Interviewer: One loop glutamate on this target, a YybH family protein from Actinomycetes, is ringed by four of the antibody's heavy-chain side chains and one more from its third heavy loop.

The target: MLDTVYEPEAVFVRRDGVRVSGAERRAANAGILALGRPIEVTPRQVHVAGDLALLIVDWSIEGHLAATATDVAKRGEDGLWRYVIDNPFGIDAP

The starting antibody Fv: VH: QVQLLESGGKLVKPGGSLRLSCAASGFTFSDSHMIWIRQAPGKGLEWISYISDSSKTIIYADSLMGRFTISRDNAKNSLYLQMNSLRTEDTAVYYCARRQDIRINNPGENEDAFHWGQGTLVTVSS VL: DIVMTQSPLSLPVTPGEPASISCRSSQSLLSPLGVMLLEWYLQKPGQSPQLLIYLASNRASGVPDRFSGSGSGTDFTLKISRVEAEDAGVYYCMQSLGYPYTFGGGTKVEIK

Folding the sequences together gives this model.
Amino acid sequence: MLDTVYEPEAVFVRRDGVRVSGAERRAANAGILALGRPIEVTPRQVHVAGDLALLIVDWSIEGHLAATATDVAKRGEDGLWRYVIDNPFGIDAP
Amino acid sequence: QVQLLESGGKLVKPGGSLRLSCAASGFTFSDSHMIWIRQAPGKGLEWISYISDSSKTIIYADSLMGRFTISRDNAKNSLYLQMNSLRTEDTAVYYCARRQDIRINNPGENEDAFHWGQGTLVTVSS
Amino acid sequence: DIVMTQSPLSLPVTPGEPASISCRSSQSLLSPLGVMLLEWYLQKPGQSPQLLIYLASNRASGVPDRFSGSGSGTDFTLKISRVEAEDAGVYYCMQSLGYPYTFGGGTKVEIK
Repeated sequence: MLDTVYEPEAVFVRRDGVRVSGAERRAANAGILALGRPIEVTPRQVHVAGDLALLIVDWSIEGHLAATATDVAKRGEDGLWRYVIDNPFGIDAP
Repeated sequence: QVQLLESGGKLVKPGGSLRLSCAASGFTFSDSHMIWIRQAPGKGLEWISYISDSSKTIIYADSLMGRFTISRDNAKNSLYLQMNSLRTEDTAVYYCARRQDIRINNPGENEDAFHWGQGTLVTVSS
Repeated sequence: DIVMTQSPLSLPVTPGEPASISCRSSQSLLSPLGVMLLEWYLQKPGQSPQLLIYLASNRASGVPDRFSGSGSGTDFTLKISRVEAEDAGVYYCMQSLGYPYTFGGGTKVEIK
């Protein structure tokens, strides 16, 4: 969840219904890392169409939360994939 | 069903040692984080130690001053608490507890994620 | 450590009447993911604690509808809309935002 993994306008969807981008998204990501807890990420499905990917990912933050995310990534001109939508609670988001 | 059974609690003199055990069944023990929590007679609950499923994360309450050691044996579905240099203030019922990450997508699984054993009484007295 | 303060310490209640228990934390329990990491437990006489509410407002499976949790930030409330005899015991709030996890001092609910 490093900033270089995200498109500049990428959206992070919080459980409380707040959608954040830019500086607020970076702050939210930094807060998750600051918990100092192991994070596990297990891709369940990856669906690629051209330069877009839909990701279904099981994740957990040790001693905190676990969920199944539905994320969207885009491949840039440099060939690297970056998140455009980081939706950690998937279909159970508000 | 999730079952946790603590054992080993007894009367010990100050300065003594005691090892508590917790036998687990009804869930995949090796995938679960485990906690020891204690409750002094007539008092509230105190979290004292945590061990992750792989034992890579181990945390103690500062109040223990390094006197207790948590461990687990995933092959035997067992959790342990080695208590050394016991003091009268360590007198309590000791609970083991399963601690899973709260699941958002499968809320039924959260019923068992915070399951506590029945407790075992440790009395430290002269 | 995050300090959890409960009130009242003792709550005598007539069967069928509502009950309300307050819990306050020394800092916000809002996680970076936008959830409140506050739980409520009931310890019935002679039993170990059992989970009632997680994430401040979600009832655990099998918990009756008369239990509801609310609140945000540092102030949280557990309500029982109509107290029953089986609800007697000591209620604890707990935060799981940071280690060590810490509990409130407990609220003893007595049926009168």

What surrounds that glutamate?

Designer: It is Glu62, on a loop leading into the strand from His64 to Thr68, which the third heavy loop follows. The first light loop reaches Arg15, Ile32 and Phe89. Antibody residues carry "heavy" or "light", numbered sequentially along each chain; all others are the target's. Every structure and outcome here is a computed prediction, not a measurement. Each trial is compared with the incumbent, the best design so far.

Interviewer: Take heavy serine 52 to lysine, light leucine 37 to glycine and light leucine 97 to serine. The original residues respectively graze Glu62, cover His64 and Leu65, and make a backbone hydrogen bond to Arg37. Is affinity gained or lost?

Designer: Predicted affinity falls sharply. No reliable binding arrangement emerges, so the cause is unclear, though glycine leaves nothing to cover Leu65.

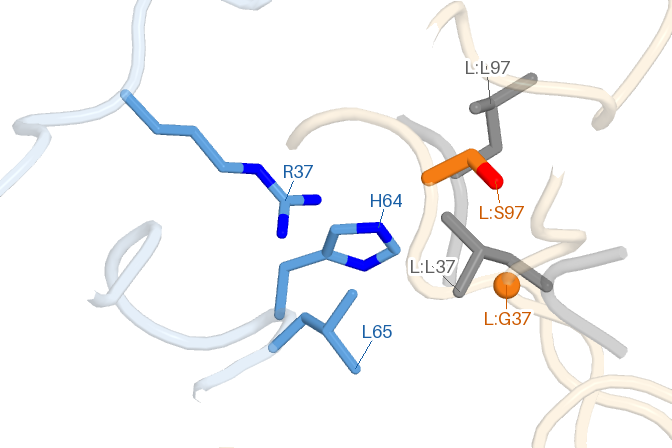
Light leucine 97 to serine and leucine 37 to glycine near Arg37, His64 and Leu65, with old side chains gray, new ones orange and target residues blue. The close-ups each come from a single predicted structure, whose polar contacts are dashed; some don't hold up in repeat predictions, and the text doesn't count them.

Interviewer: Light Pro32 rests on Gly31 and Ile32, and light Gly34 bonds to Asp16's backbone. Do light proline 32 to phenylalanine, glycine 34 to tryptophan and leucine 97 to glutamate reduce affinity?

Designer: Yes, predicted affinity decreases. The tryptophan reaches Phe12 and Arg14, and the glutamate bonds to His64, but those contacts with Ile32 and Asp16 disappear. The rings may be too bulky here.

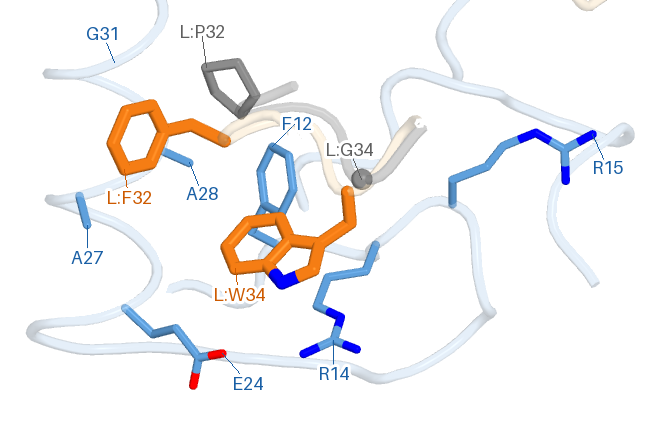
Light proline 32 to phenylalanine and glycine 34 to tryptophan near Phe12, Arg14, Ala28 and Gly31.

Interviewer: Heavy Ile102 touches Leu65 and pairs backbones with Ala66. Should heavy isoleucine 102 to valine keep, gain or lose binding?

Designer: It is likely to keep it, and the incumbent stays. Valine misses Leu65 but preserves the backbone pairing, which may matter more.

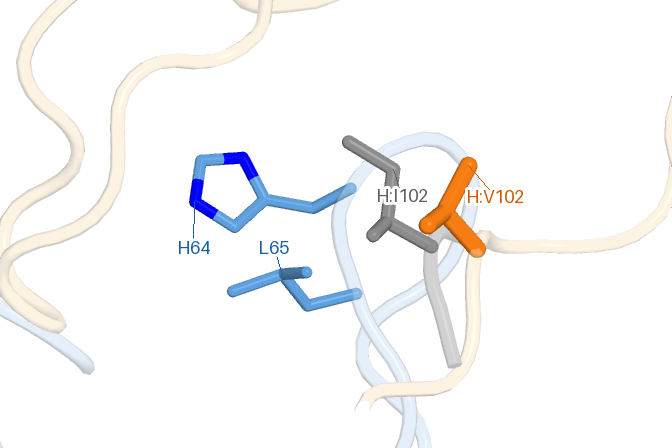
Heavy isoleucine 102 to valine near His64 and Leu65.

Interviewer: Heavy Arg103 lies against Ala66, and light Tyr101 bonds to Gly63's backbone. Would heavy arginine 103 to tyrosine, light proline 32 to leucine and light tyrosine 101 to isoleucine loosen the hold?

Designer: Yes, the modelled hold loosens. The new tyrosine adds Ala67, but the leucine misses Ile32 and the isoleucine makes no lasting contact. Proline may fit the target's helix better.

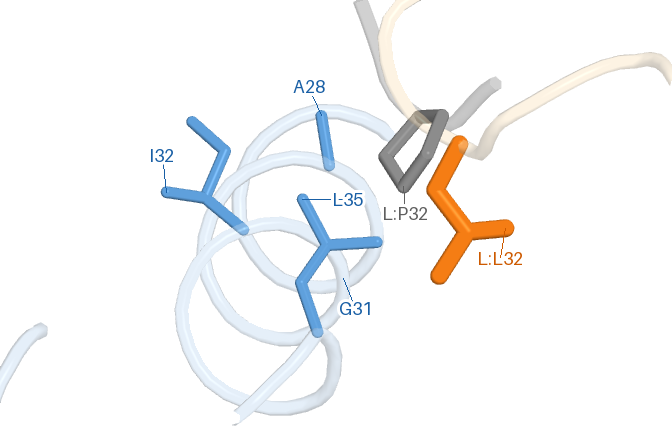
Light proline 32 to leucine near Ala28, Gly31, Ile32 and Leu35.

Interviewer: Heavy Ile104 nestles among Arg15, Ala67 and Phe89; light Leu30 skims Arg14 and Asp16. How does affinity move with heavy isoleucine 104 to arginine, light leucine 30 to proline and light leucine 37 to asparagine?

Designer: It drops steeply in the prediction, with no dependable docking. Arginine beside Arg15 could be repelled, though either light mutation might contribute.

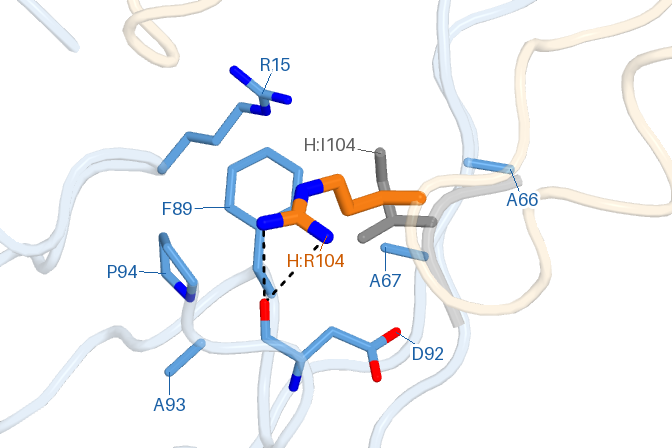
Heavy isoleucine 104 to arginine near Arg15, Phe89 and Asp92.

Interviewer: Does heavy isoleucine 104 to tyrosine, alone in that same niche, reduce affinity?

Designer: No, predicted affinity increases, making this the incumbent. Tyrosine keeps a backbone bond with Ala66, contacts Arg15, Phe89 and Asp92, and hydrogen-bonds to Arg15. A ring with a polar tip plausibly suits this partly oily, partly charged patch.

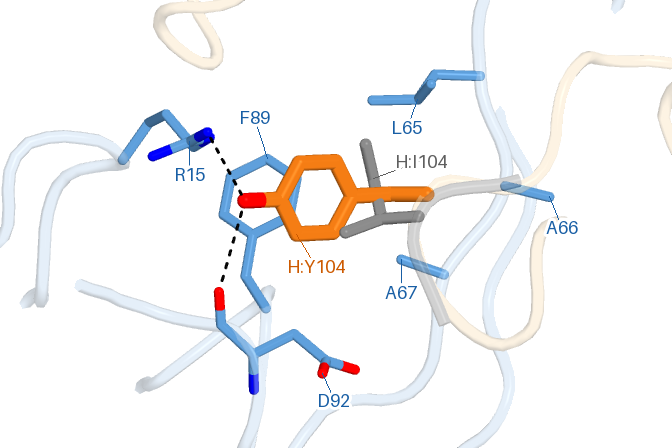
Heavy isoleucine 104 to tyrosine near Arg15, Ala66, Phe89 and Asp92.

Interviewer: Heavy Arg103 now bonds to Thr68, heavy Asn105 bonds to Thr68, Phe89 and Asp92, and light Tyr99 touches Gly63. What is expected from heavy arginine 103 to tryptophan, heavy asparagine 105 to serine and light tyrosine 99 to asparagine?

Designer: A large loss of binding. The antibody shifts, and all three replacements only brush the target. Losing those hydrogen bonds probably unmoors the heavy loop.

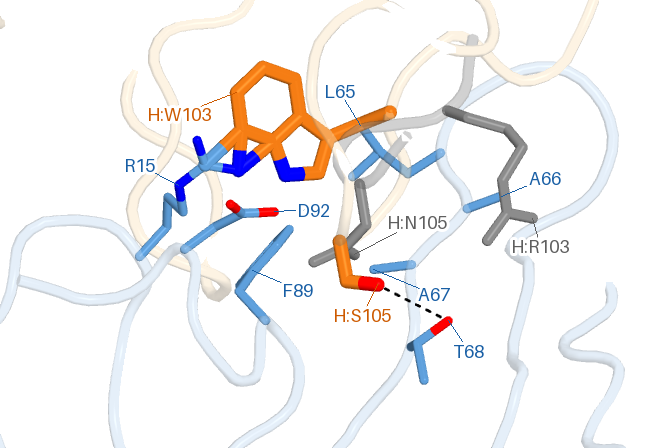
Heavy arginine 103 to tryptophan and asparagine 105 to serine near Ala66, Thr68 and Asp92.

Interviewer: Heavy Asp101 bonds to the backbone of Gly63 and His64; light Leu33 sits among Ile32, Trp59 and Phe89. Would heavy aspartate 101 to asparagine, light leucine 33 to tyrosine and light leucine 97 to isoleucine loosen the hold?

Designer: Yes, greatly, as modelled. Asparagine bonds to Ile61 instead of His64, tyrosine leaves Trp59 for Ile61, His64 and Leu65, and isoleucine keeps the Arg37 bond. These contacts don't explain so large a drop.

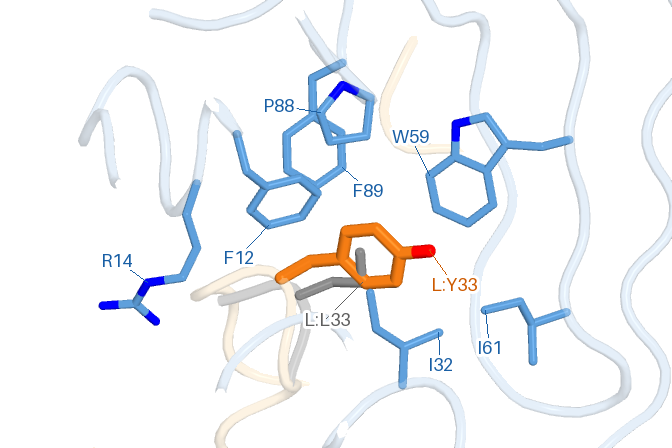
Light leucine 33 to tyrosine near Ile32, Trp59, Ile61 and Phe89.

Interviewer: Light Val35 meets Arg15 and Phe89, while light Ser96 grazes Gly63 and His64. Do heavy isoleucine 102 to tyrosine, light valine 35 to tyrosine and light serine 96 to tryptophan gain or lose affinity?

Designer: They lose much of the predicted affinity, and no convincing complex forms. Three added rings may overcrowd the interface.

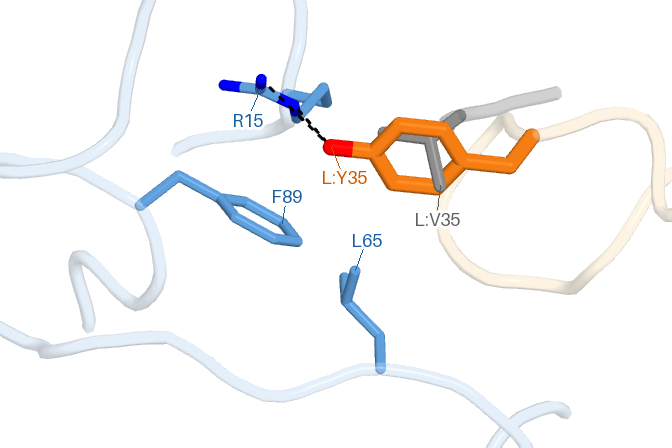
Light valine 35 to tyrosine near Arg15, Leu65 and Phe89.

Interviewer: Heavy Asp101 lies along Glu62, Gly63 and Leu65, and light Gly34 now just skims Arg15. Do heavy aspartate 101 to glutamate and light glycine 34 to glutamate reduce affinity?

Designer: No, computed affinity rises, and both join the incumbent. Heavy Glu101 keeps the Gly63 bond and also leans on His64. Light Glu34 forms a salt bridge with Arg14 and bonds to Arg15, despite nearby Asp16. Longer reach or charge pairing could be responsible.

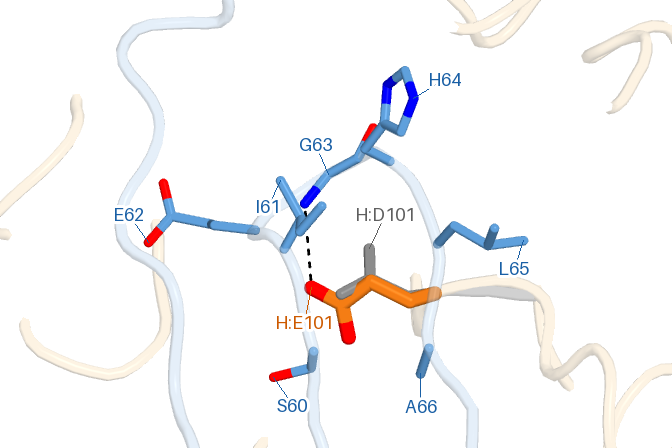
Heavy aspartate 101 to glutamate near Glu62, Gly63, His64 and Leu65.

Interviewer: Heavy His33 touches Glu62, heavy Tyr104 covers Arg15, Phe89 and Asp92, and light Val35 touches Leu65. Should heavy histidine 33 to leucine, heavy tyrosine 104 to glycine and light valine 35 to leucine keep, gain or lose binding?

Designer: They are likely to lose binding. Both leucines keep contact, the light one adding Arg15 and Phe89, but glycine retains only the Ala66 backbone bond. The missing ring is my main suspect.

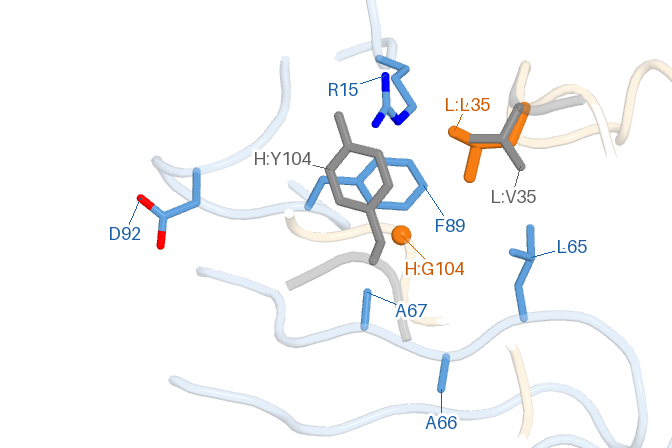
Heavy tyrosine 104 to glycine and light valine 35 to leucine near Arg15, Leu65 and Phe89.

Interviewer: Light Ser31 hydrogen-bonds to His64. Would light serine 31 to aspartate loosen the hold?

Designer: Yes, the predicted hold weakens. Aspartate keeps that bond and presses against His64, but light Leu33 loses Leu65, light Glu34 loses a bond to Arg15, and heavy Arg103 loses a salt bridge with Asp58. Perhaps two nearby acids unsettle the light loop.

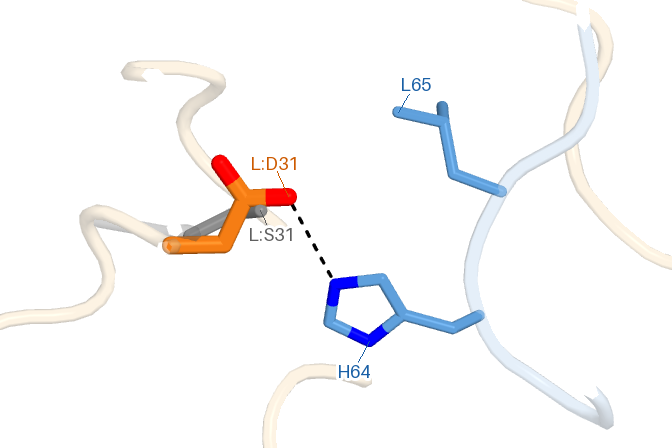
Light serine 31 to aspartate near His64 and Leu65.

Interviewer: Light Leu37 also rests on His64. Does light serine 31 to aspartate with light leucine 37 to glutamine gain or lose affinity?

Designer: It loses predicted affinity. Both replacements bond to His64, yet light Leu33 again loses Leu65, and the Asp58 bridge goes. Another polar partner for His64 apparently cannot compensate.

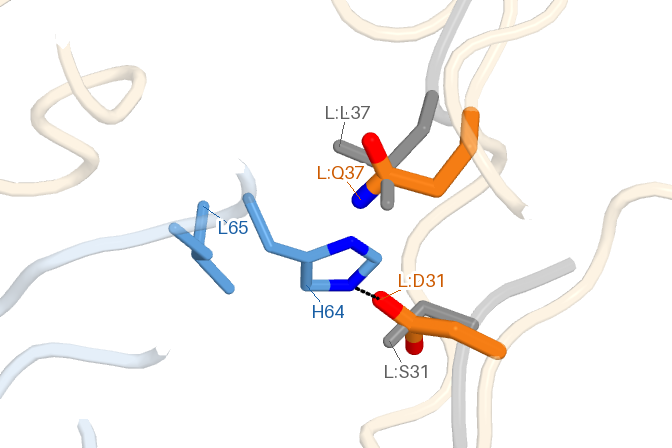
Light leucine 37 to glutamine and serine 31 to aspartate near His64 and Leu65.

Interviewer: Light Glu34 pairs with Arg14, and light Tyr101 touches and bonds to Gly63. Do light serine 31 to aspartate, glutamate 34 to glycine and tyrosine 101 to leucine reduce affinity?

Designer: No, predicted affinity increases, and all three enter the incumbent. Aspartate engages His64, while glycine and leucine contribute little contact. Heavy Ile102 gains a His64 backbone bond and Leu65 contact. The aspartate may work only without the neighboring glutamate, though the leucine could also matter.

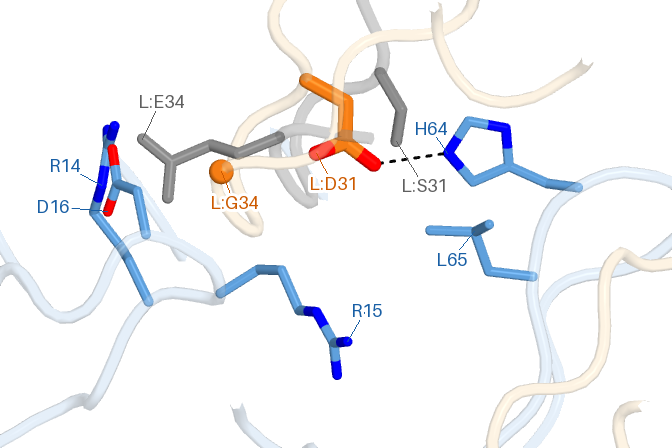
Light glutamate 34 to glycine and serine 31 to aspartate near Arg14, Arg15, Asp16 and His64.

Interviewer: Heavy Thr57 hydrogen-bonds to Glu62. Should heavy threonine 57 to arginine keep, gain or lose binding?

Designer: It is likely to keep it, leaving the incumbent in place. Arginine forms a salt bridge with Glu62 and touches Pro38, but repulsion from Arg37 may cancel the benefit.

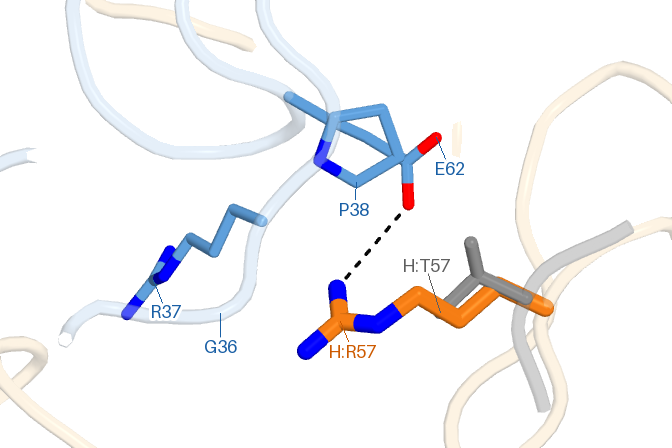
Heavy threonine 57 to arginine near Arg37, Pro38 and Glu62.

Interviewer: Heavy Glu101 bonds to Gly63, heavy Ile102 to His64 and Ala66, and light Leu30 grazes Arg14. Would heavy glutamate 101 to lysine, heavy isoleucine 102 to phenylalanine and light leucine 30 to valine loosen the hold?

Designer: Yes, the modelled hold loosens greatly. Lysine loses Gly63, phenylalanine keeps only the Ala66 bond, and valine still grazes Arg14. The fit along the strand probably suffers.

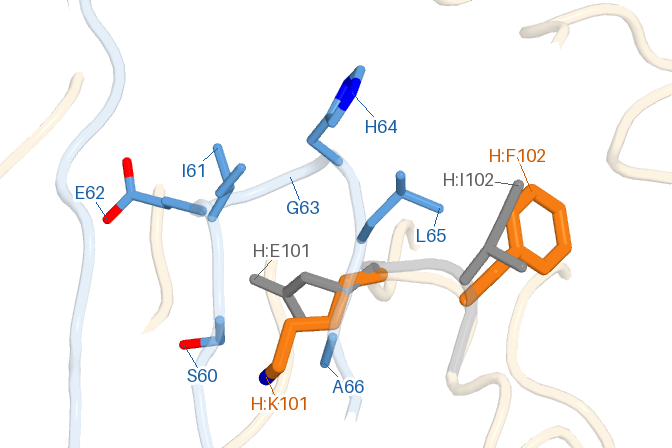
Heavy glutamate 101 to lysine and isoleucine 102 to phenylalanine near Gly63, His64, Leu65 and Ala66.

Interviewer: Heavy Ile102 also covers Leu65, and heavy Asn105 bonds to Ala67 and Thr68. How does affinity move with heavy isoleucine 102 to aspartate and asparagine 105 to valine?

Designer: Predicted affinity plunges. Aspartate keeps its backbone bonds but leaves Leu65, valine makes no stable contact, and heavy Tyr104 loses its Ala66 bond. Swapping polar and oily character probably mismatches both spots.

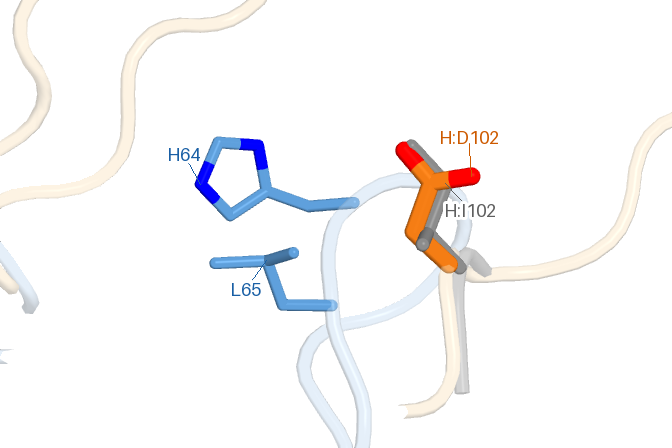
Heavy isoleucine 102 to aspartate near His64 and Leu65.

Interviewer: Heavy Tyr50 bonds to Glu62, and heavy Tyr104 meets Arg15, Ala67 and Phe89. Do heavy tyrosine 50 to leucine and tyrosine 104 to serine reduce affinity?

Designer: Yes, computed affinity decreases. Leucine cannot donate that hydrogen bond, and serine touches only Phe89. Either loss could explain it.

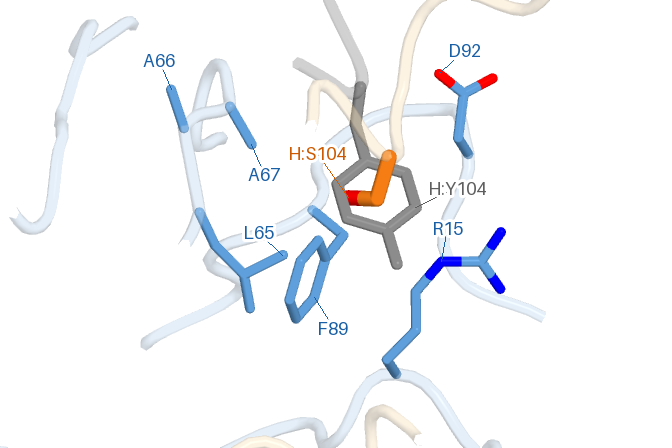
Heavy tyrosine 104 to serine near Arg15, Ala67 and Phe89.

Interviewer: Which design is best overall?

Designer: The one carrying heavy Glu101 and Tyr104 with light Asp31 and Leu101, and light Gly34 restored. It is predicted to bind far better than the start, with a confidently modelled interface.

Its sequence: VH: QVQLLESGGKLVKPGGSLRLSCAASGFTFSDSHMIWIRQAPGKGLEWISYISDSSKTIIYADSLMGRFTISRDNAKNSLYLQMNSLRTEDTAVYYCARRQEIRYNNPGENEDAFHWGQGTLVTVSS VL: DIVMTQSPLSLPVTPGEPASISCRSSQSLLDPLGVMLLEWYLQKPGQSPQLLIYLASNRASGVPDRFSGSGSGTDFTLKISRVEAEDAGVYYCMQSLGYPLTFGGGTKVEIK

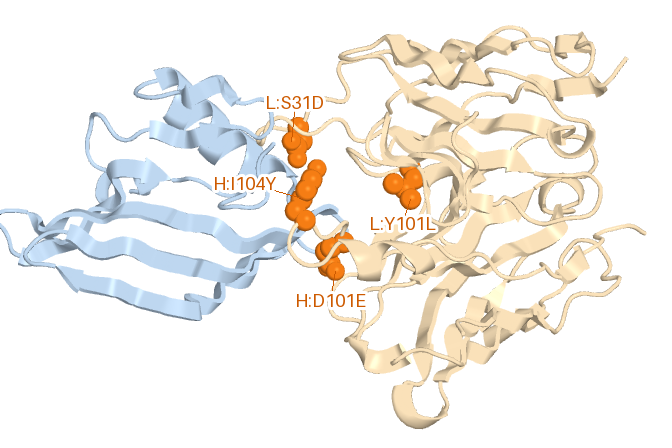
The final complex, with the target pale blue, the antibody pale orange and side chains differing from the start as orange spheres.

Interviewer: What does this target want?

Designer: The predictions favor a heavy loop paired with the backbone from Gly63 to Thr68: glutamate at heavy 101, a branched oily residue at 102, and asparagine at 105. The clearest single gain is tyrosine at heavy 104, against Arg15 and Phe89. The best design also offers Glu62 hydrogen-bond donors at heavy 50 and 57, sets light Pro32 and Leu33 against Ile32, and covers His64 with light Leu37.

On evidence mostly from combined mutations, the predictions discourage rings at heavy 102 or light 32 to 35, tiny residues at heavy 104, positive charge at heavy 101 or 104, and acids at both light 31 and 34.